# Nanobody variants against an actinomycete sugar-binding protein

The target is the substrate-binding protein of a sugar ABC transporter from Actinomycetes, possibly a single domain of it. The site spans helices and nearby loops, with a hydrophobic patch beside a stretch rich in acidic residues.

Target sequence: MMRDAVFLPLTMEAAGNCTSGLRHKAEAANRAAADCWTALVGDCDTTSRRTLILTLHDLSEATAGTVQYRRVAEAEALIDEAVREGDGEEFAEALVGYDLAVATVLSRLRSQSA

Starting binder, a 121-residue nanobody (VHH): QWQLVESGGGLVQAGGSLRLSCTASGFTLSNYLVGWYRQTAGNEREWVAFILKSGLTVYADSVEGRFTISRDNAKNTVYLQMNSLKPEDTAVYYCAARRKIPGTYIQETYWGQGTPVTVSS

Structure prediction before any mutation:
Amino acid sequence: MMRDAVFLPLTMEAAGNCTSGLRHKAEAANRAAADCWTALVGDCDTTSRRTLILTLHDLSEATAGTVQYRRVAEAEALIDEAVREGDGEEFAEALVGYDLAVATVLSRLRSQSA
Amino acid sequence: QWQLVESGGGLVQAGGSLRLSCTASGFTLSNYLVGWYRQTAGNEREWVAFILKSGLTVYADSVEGRFTISRDNAKNTVYLQMNSLKPEDTAVYYCAARRKIPGTYIQETYWGQGTPVTVSS
């Protein structure tokens, strides 16, 4: 079985110290990003855009109410635009920004739950 | 006239290394998302590695940790360093340069001719 390419390395690492629900959301978003990347750079048509948008939004909501939420939402919109335009460069760059913003929030959630 | 030319393929024993080169003429690679694909007989071409204009890299899981993509803009060339080669890496390797044409939703893709790589056990 091939493993998915990694687009959310910081978030998946941070989510590993959080609830199983957050870990699942991070892994689902990474898998959807890998599927979208494959579609963007390959000749095969996939319907992975909808799955990516849903999984990113679900993960993003864990950042609601934080100073990072605006940046997370901006990156989410940039990712969606890149997929619509078929722009692999913008896609990968937007995911770097998304990953950093979400991972920053998730690393802090542990201290609040204590 | 534009073209992409791959070189560096050949026969190598398992565990060995090869470096593939992809040189553009007639256009500037730094304006493109550049990557390597590979194809085995009877199968669809699959992506292997990409390098973004920013220098960020993306690898297929099957080659992560063994292959390294890099770019030399002064030479208008992209390289694929392939280490710890396995028989399953045997394929024809293709370089591609992709971009969205500015002001449109149209993807422009240029392909090289391919360079065969055979990894013997």

All structures and binding effects described here are computed, not measured. Numbering runs sequentially along each chain and follows no antibody scheme. Each variant is built on and compared with the current lead, the best design up to that point.

## The CDR2 and CDR3 contacts

Given the edit of phenylalanine 50 to tryptophan in CDR2, binding is expected to diminish. The binder's Phe50 rests against target Trp37 and Val41 in the hydrophobic patch, whereas the variant cannot be placed reliably. Tryptophan is also aromatic, so its extra bulk is the likely difficulty. The starting design remains the current lead.

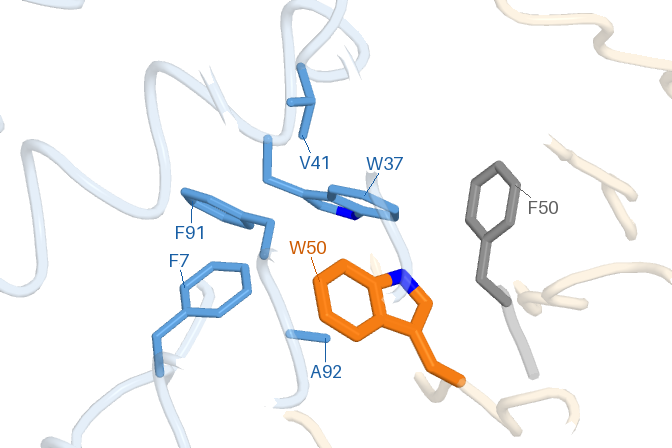
Phenylalanine 50 to tryptophan, with the old side chain in gray, the new one in orange, and target residues including Trp37 and Val41 in blue. In every panel, a dashed line is a polar contact in that particular model; the text follows the consensus of the predictions, so the two can differ.

In the variant that changes tyrosine 105 to lysine and glutamine 107 to histidine, both in CDR3, predicted binding is stronger than in the current lead. Lys105 keeps the tyrosine's contact with target Glu85 and adds a hydrogen bond to the backbone of target Arg84. His107, like the glutamine, hydrogen-bonds to the backbone of target Gly86. A positive charge plausibly suits this acidic stretch, though the two contributions are not separated. Both edits are carried forward.

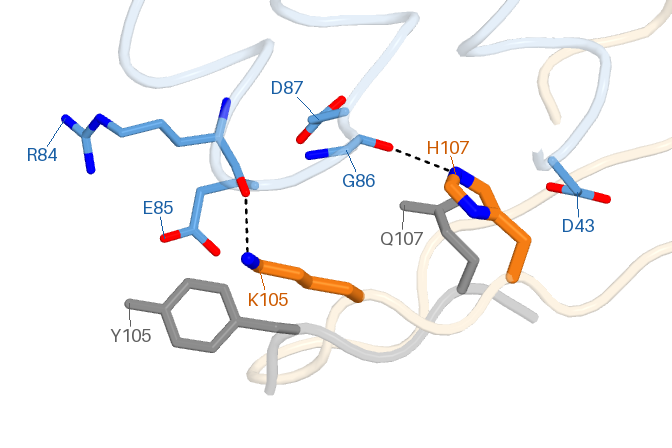
Tyrosine 105 to lysine and glutamine 107 to histidine, near target Arg84, Glu85 and Gly86.

Modelling leucine 52 to glutamate together with lysine 53 to arginine suggests much poorer binding. In the current lead's CDR2, Leu52 lies against target Glu89 and Glu93, while Lys53 touches Glu89 and makes a backbone hydrogen bond with it. The variant has no dependable binding geometry. A carboxylate beside two glutamates could be repelled, but this pair does not isolate either edit, and it is dropped.

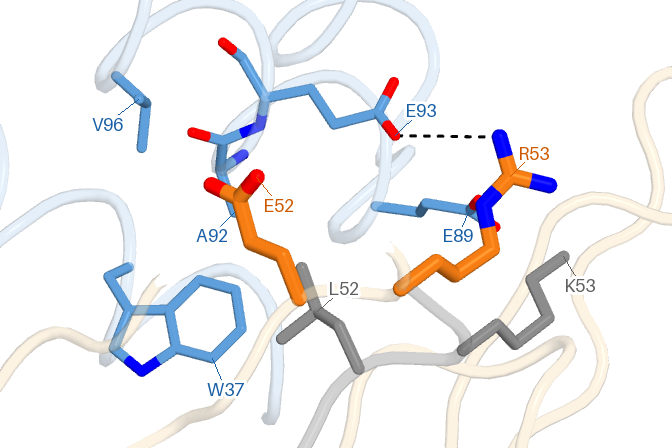
Leucine 52 to glutamate and lysine 53 to arginine, near target Glu89, Ala92 and Glu93.

For the binder carrying histidine 107 to phenylalanine, modelled association is disfavored relative to the current lead. The new ring touches target Gly86 and Asp87 but cannot make histidine's hydrogen bond. Elsewhere in CDR3, Arg98 loses its packing against target Val41, as does Lys100 against target Glu85 and Asp87, suggesting that the ring unsettles the loop. His107 stays.

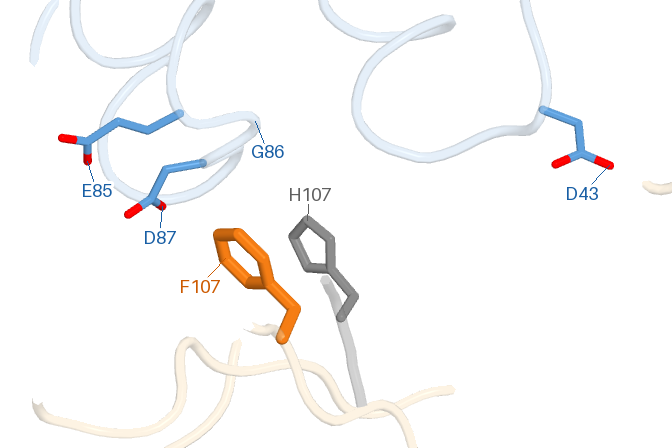
Histidine 107 to phenylalanine, beside target Gly86 and Asp87.

## CDR1 and the charged residues of CDR3

As a result of changing leucine 33 to lysine in CDR1, predicted affinity falls sharply. Leu33 leans on target Trp37, and with lysine there the model finds no convincing complex. Although acidic residues are nearby, a charge at the edge of the hydrophobic patch may be costly to shield from water. The edit is not kept.

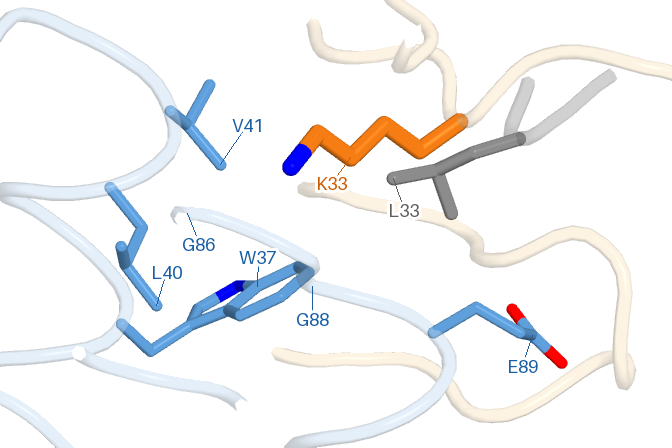
Leucine 33 to lysine, with target Trp37, Val41 and Glu89.

As a variant of the current lead, lysine 100 to asparagine is expected to be a far weaker binder. Lys100 in CDR3 lies along target Glu85 and Asp87 and forms a salt bridge with Glu85. The variant's placement is uncertain, but a short, neutral asparagine offers neither the reach nor the charge, which probably accounts for the loss. Lys100 is retained.

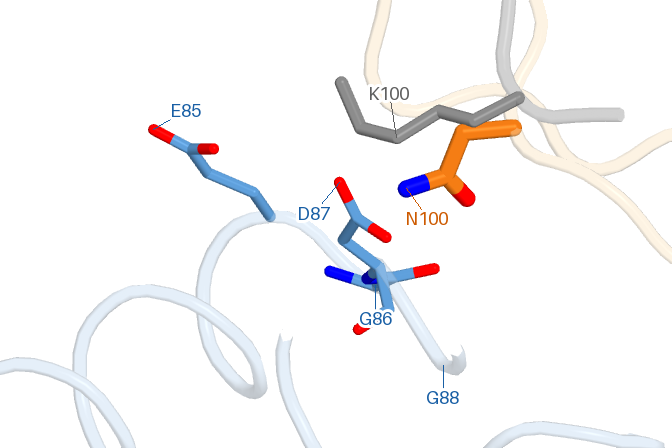
Lysine 100 to asparagine, near target Glu85 and Asp87.

Given valine 58 to phenylalanine in CDR2 and arginine 98 to tryptophan in CDR3, the model expects greatly diminished binding. Val58 nestles against target Phe7 and Trp37. Arg98 hydrogen-bonds to the target backbone at Leu40, touches Val41 and forms a salt bridge with Asp43. No reliable arrangement emerges with the two aromatics. Crowding or the lost charge could be responsible, and neither edit is kept.

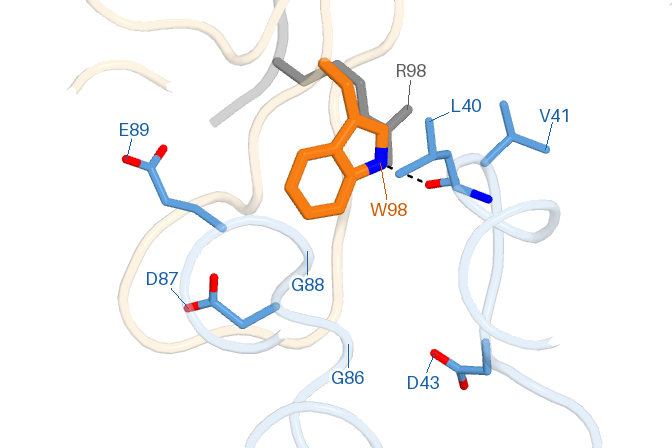
Arginine 98 to tryptophan, with target Leu40, Val41 and Asp43.

In the variant combining lysine 53 to arginine with histidine 107 to phenylalanine, computed binding is much weaker than in the current lead. The original residues hydrogen-bond to target Glu89 and Gly86 respectively, while the variant cannot be positioned with confidence. Phe107 is already unfavorable alone, but the contacts do not explain why the pair fares worse. The combination is set aside.

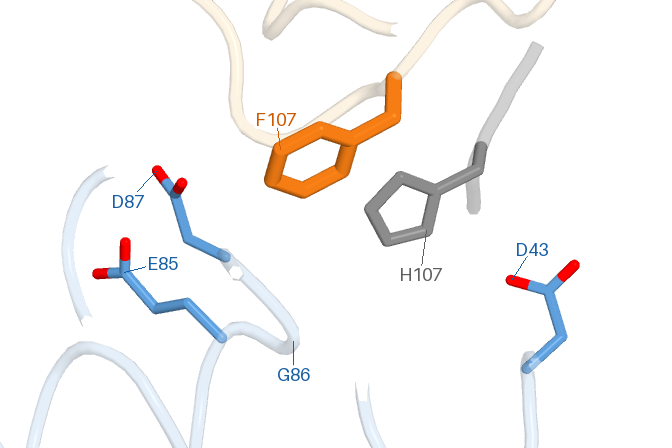
Histidine 107 to phenylalanine, with target Asp43, Glu85, Gly86 and Asp87.

Modelling arginine 98 to serine suggests far poorer binding. The resulting complex is ill defined, and serine is too short to stand in for an arginine that reaches target Leu40, Val41 and Asp43. This single edit indicates that Arg98 matters in its own right, probably through both length and positive charge. The current lead keeps it.

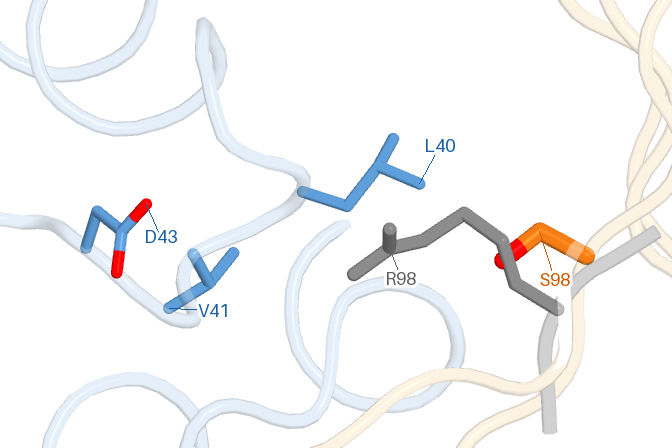
Arginine 98 to serine, near target Leu40, Val41 and Asp43.

For the binder carrying histidine 107 to leucine, predicted association is about on par with the current lead. Leucine gives up the hydrogen bond to target Gly86 and only grazes that residue and target Asp43. Binder Lys105 also loses its packing against target Glu85. The hydrogen bond thus appears dispensable, and phenylalanine's penalty may owe more to its size or shape. With no gain from leucine, His107 stays.

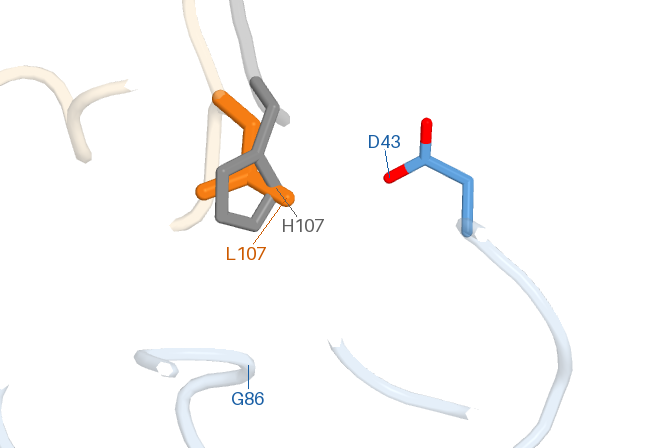
Histidine 107 to leucine, beside target Asp43 and Gly86.

As a result of changing leucine 33 to tyrosine, predicted affinity increases. This CDR1 position trades contact with target Trp37 for contact with target Glu89. Binder Lys53 gains a salt bridge to that glutamate, while binder His107 loses its hydrogen bond to target Gly86. An uncharged ring with a polar tip may suit the border between the hydrophobic and acidic surfaces. This variant becomes the current lead.

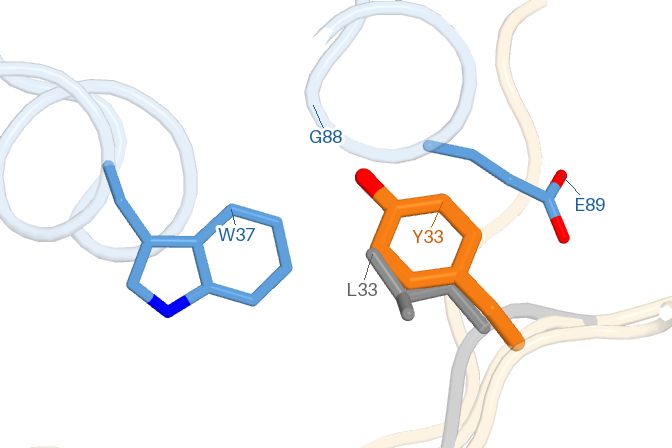
Leucine 33 to tyrosine, with target Trp37, Gly88 and Glu89.

## The hydrophobic patch and its acidic border

As a variant of the current lead, phenylalanine 50 to serine is predicted to bind far more weakly. The ring that covers target Trp37 and Val41 is gone, and the model cannot settle on a bound orientation. A small polar side chain probably leaves the patch poorly filled. With tryptophan also unfavorable, the position seems to need a close fit, and Phe50 is retained.

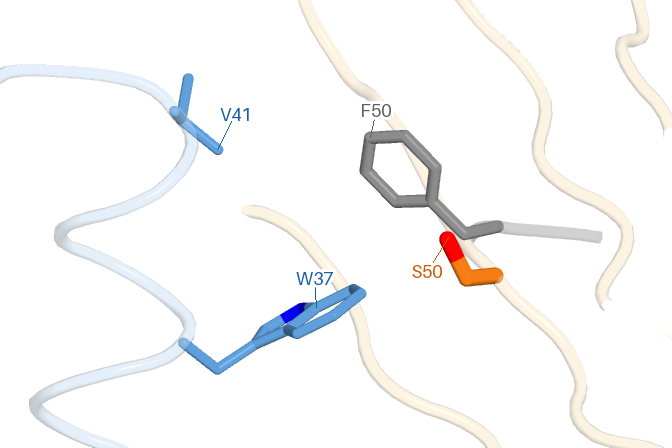
Phenylalanine 50 to serine, facing target Trp37 and Val41.

Given lysine 105 to aspartate in CDR3, the model expects severely diminished binding. Lysine hydrogen-bonds to the backbone of target Arg84 and lies against target Glu85, whereas aspartate makes no lasting contact. Binder Leu56 also loses touch with target Glu93. New contacts elsewhere, including hydrogen bonds from binder Arg98 and His107 to the target backbone, do not compensate. Repulsion from the acidic surface is a likely contributor, and Lys105 stays.

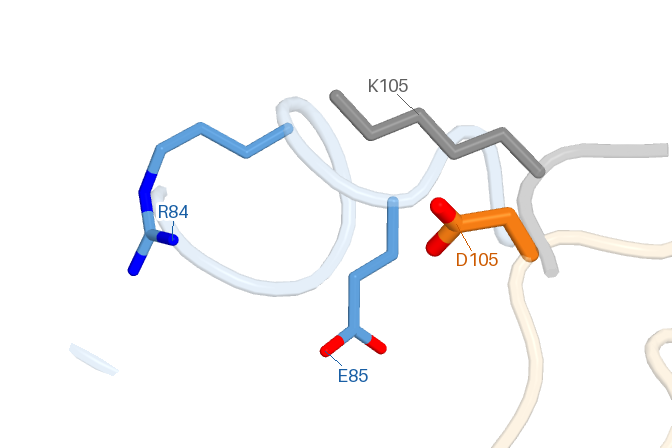
Lysine 105 to aspartate, near target Arg84 and Glu85.

Modelling lysine 53 to arginine on its own suggests better binding. Both side chains engage target Glu89 through close packing and a salt bridge, and the backbone hydrogen bond persists, so the contacts do not explain the gain. Arginine's broad guanidinium group may pair better with the carboxylate. The earlier losses involving this edit may reflect its partner edits or the absence of binder Tyr33. Arg53 joins the current lead.

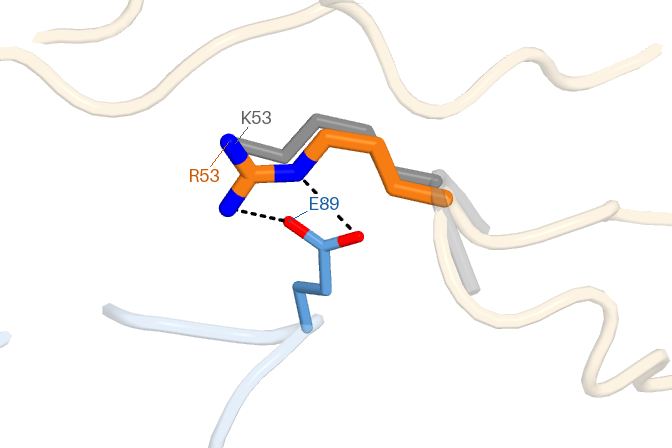
Lysine 53 to arginine, beside target Glu89.

For the binder carrying tyrosine 33 to asparagine and phenylalanine 50 to glutamate, modelled association is strongly disfavored. The edits remove the rings that meet target Glu89 and the Trp37 and Val41 patch respectively, and no trustworthy complex results. A carboxylate against hydrophobic surface is probably costly, though the share of each edit is unknown. Both are discarded.

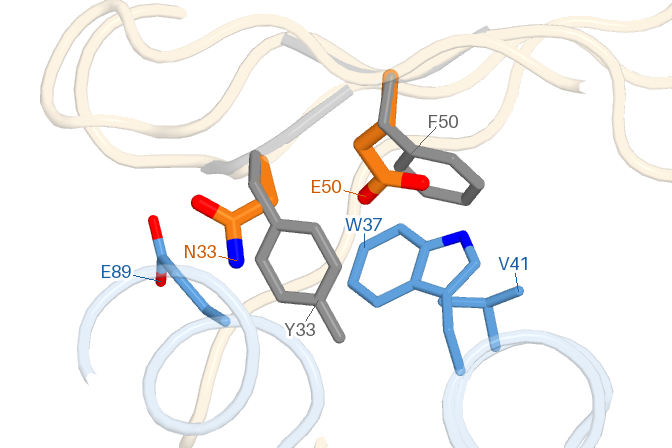
Tyrosine 33 to asparagine and phenylalanine 50 to glutamate, laid onto the earlier design's pose, with target Trp37, Val41 and Glu89.

As a result of changing phenylalanine 50 to histidine and valine 58 to aspartate, computed affinity drops steeply. The original CDR2 pair covers target Phe7, Trp37 and Val41, and the variant's position on the target is unresolved. Both replacements are more polar, which plausibly mismatches this surface, but neither is tested alone. The current lead is unchanged.

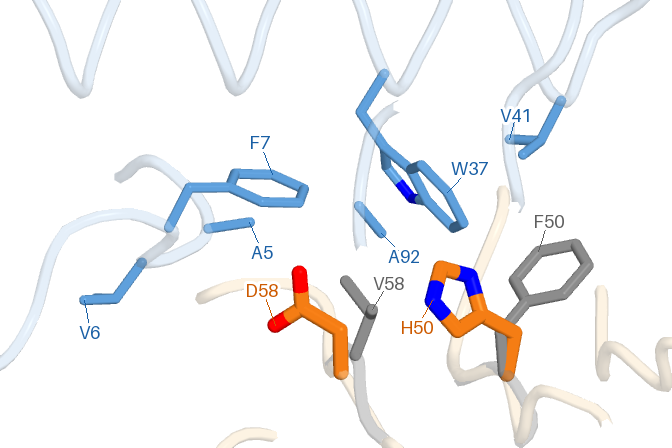
Phenylalanine 50 to histidine and valine 58 to aspartate, laid onto the earlier design's pose, with target Phe7, Trp37 and Val41.

As a variant of the current lead, tyrosine 33 to glutamate is expected to be a much weaker binder. Where the ring rests against target Glu89, the edit brings two negative charges close together. Binder Leu52 and Leu56 also lose contact with target Glu93, consistent with repulsion disturbing the neighboring CDR2. Tyr33 is kept.

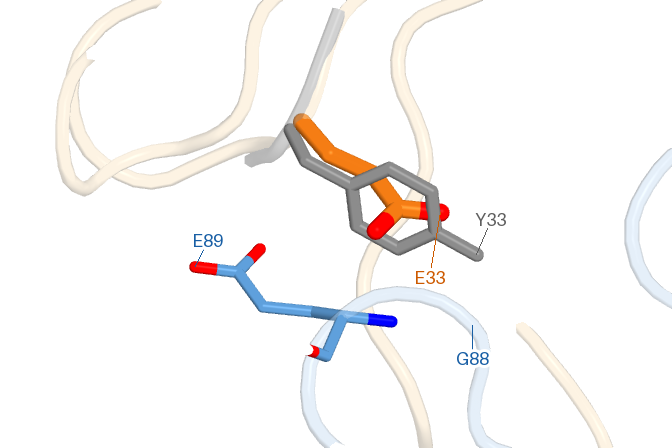
Tyrosine 33 to glutamate, near target Gly88 and Glu89.

Given valine 58 to glycine, the model expects greatly reduced binding. Glycine has no side chain to replace valine's contact with target Phe7 and Trp37, and the variant has no well-defined bound position. Lost hydrophobic contact is a likely cause, perhaps compounded by a more flexible backbone. Val58 remains.

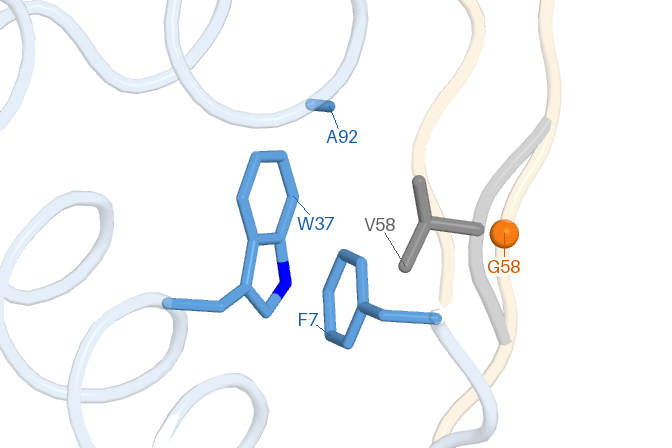
Valine 58 to glycine, laid onto the earlier design's pose, with target Phe7, Trp37 and Ala92.

## The interface as a whole

The best design in the series carries leucine 33 to tyrosine, lysine 53 to arginine, tyrosine 105 to lysine and glutamine 107 to histidine. It is predicted to bind far better than the starting design, and its interface is modelled with confidence.

Its sequence: QWQLVESGGGLVQAGGSLRLSCTASGFTLSNYYVGWYRQTAGNEREWVAFILRSGLTVYADSVEGRFTISRDNAKNTVYLQMNSLKPEDTAVYYCAARRKIPGTKIHETYWGQGTPVTVSS

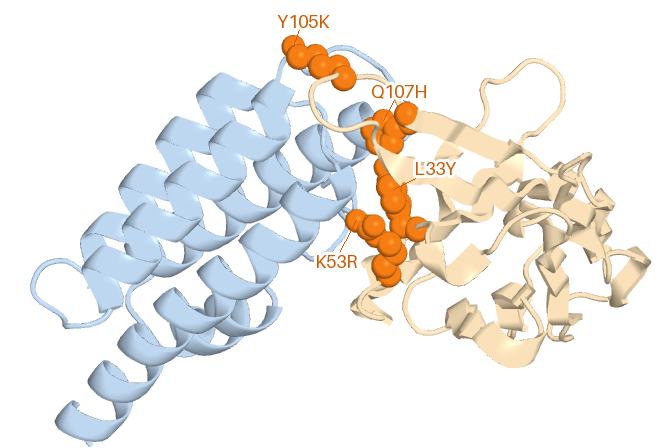
The whole final complex, with the target in pale blue, the binder in pale orange, and side chains that differ from the start as orange spheres.

Over the target's Phe7, Trp37 and Val41, the predictions favor closely fitting hydrophobic side chains: phenylalanine at binder position 50 and valine at 58. The binder's framework residues Trp47 and Tyr37 also contact this patch, though no variant tests them.

Along the acidic surface, they favor long, positively charged side chains. Binder Arg53 pairs with target Glu89 and binder Arg98 with target Asp43, while binder Lys100 and Lys105 lie against target Glu85. Tyrosine is the preferred residue among those tried at binder position 33, and position 107 accepts histidine or leucine about equally.

The predictions argue against acidic residues at binder positions 33 and 105, and possibly 52, as well as lysine at 33 and phenylalanine at 107. They also disfavor short, neutral replacements for Arg98 or Lys100, stripping the side chain from Val58, and making Phe50 either bulkier or small and polar.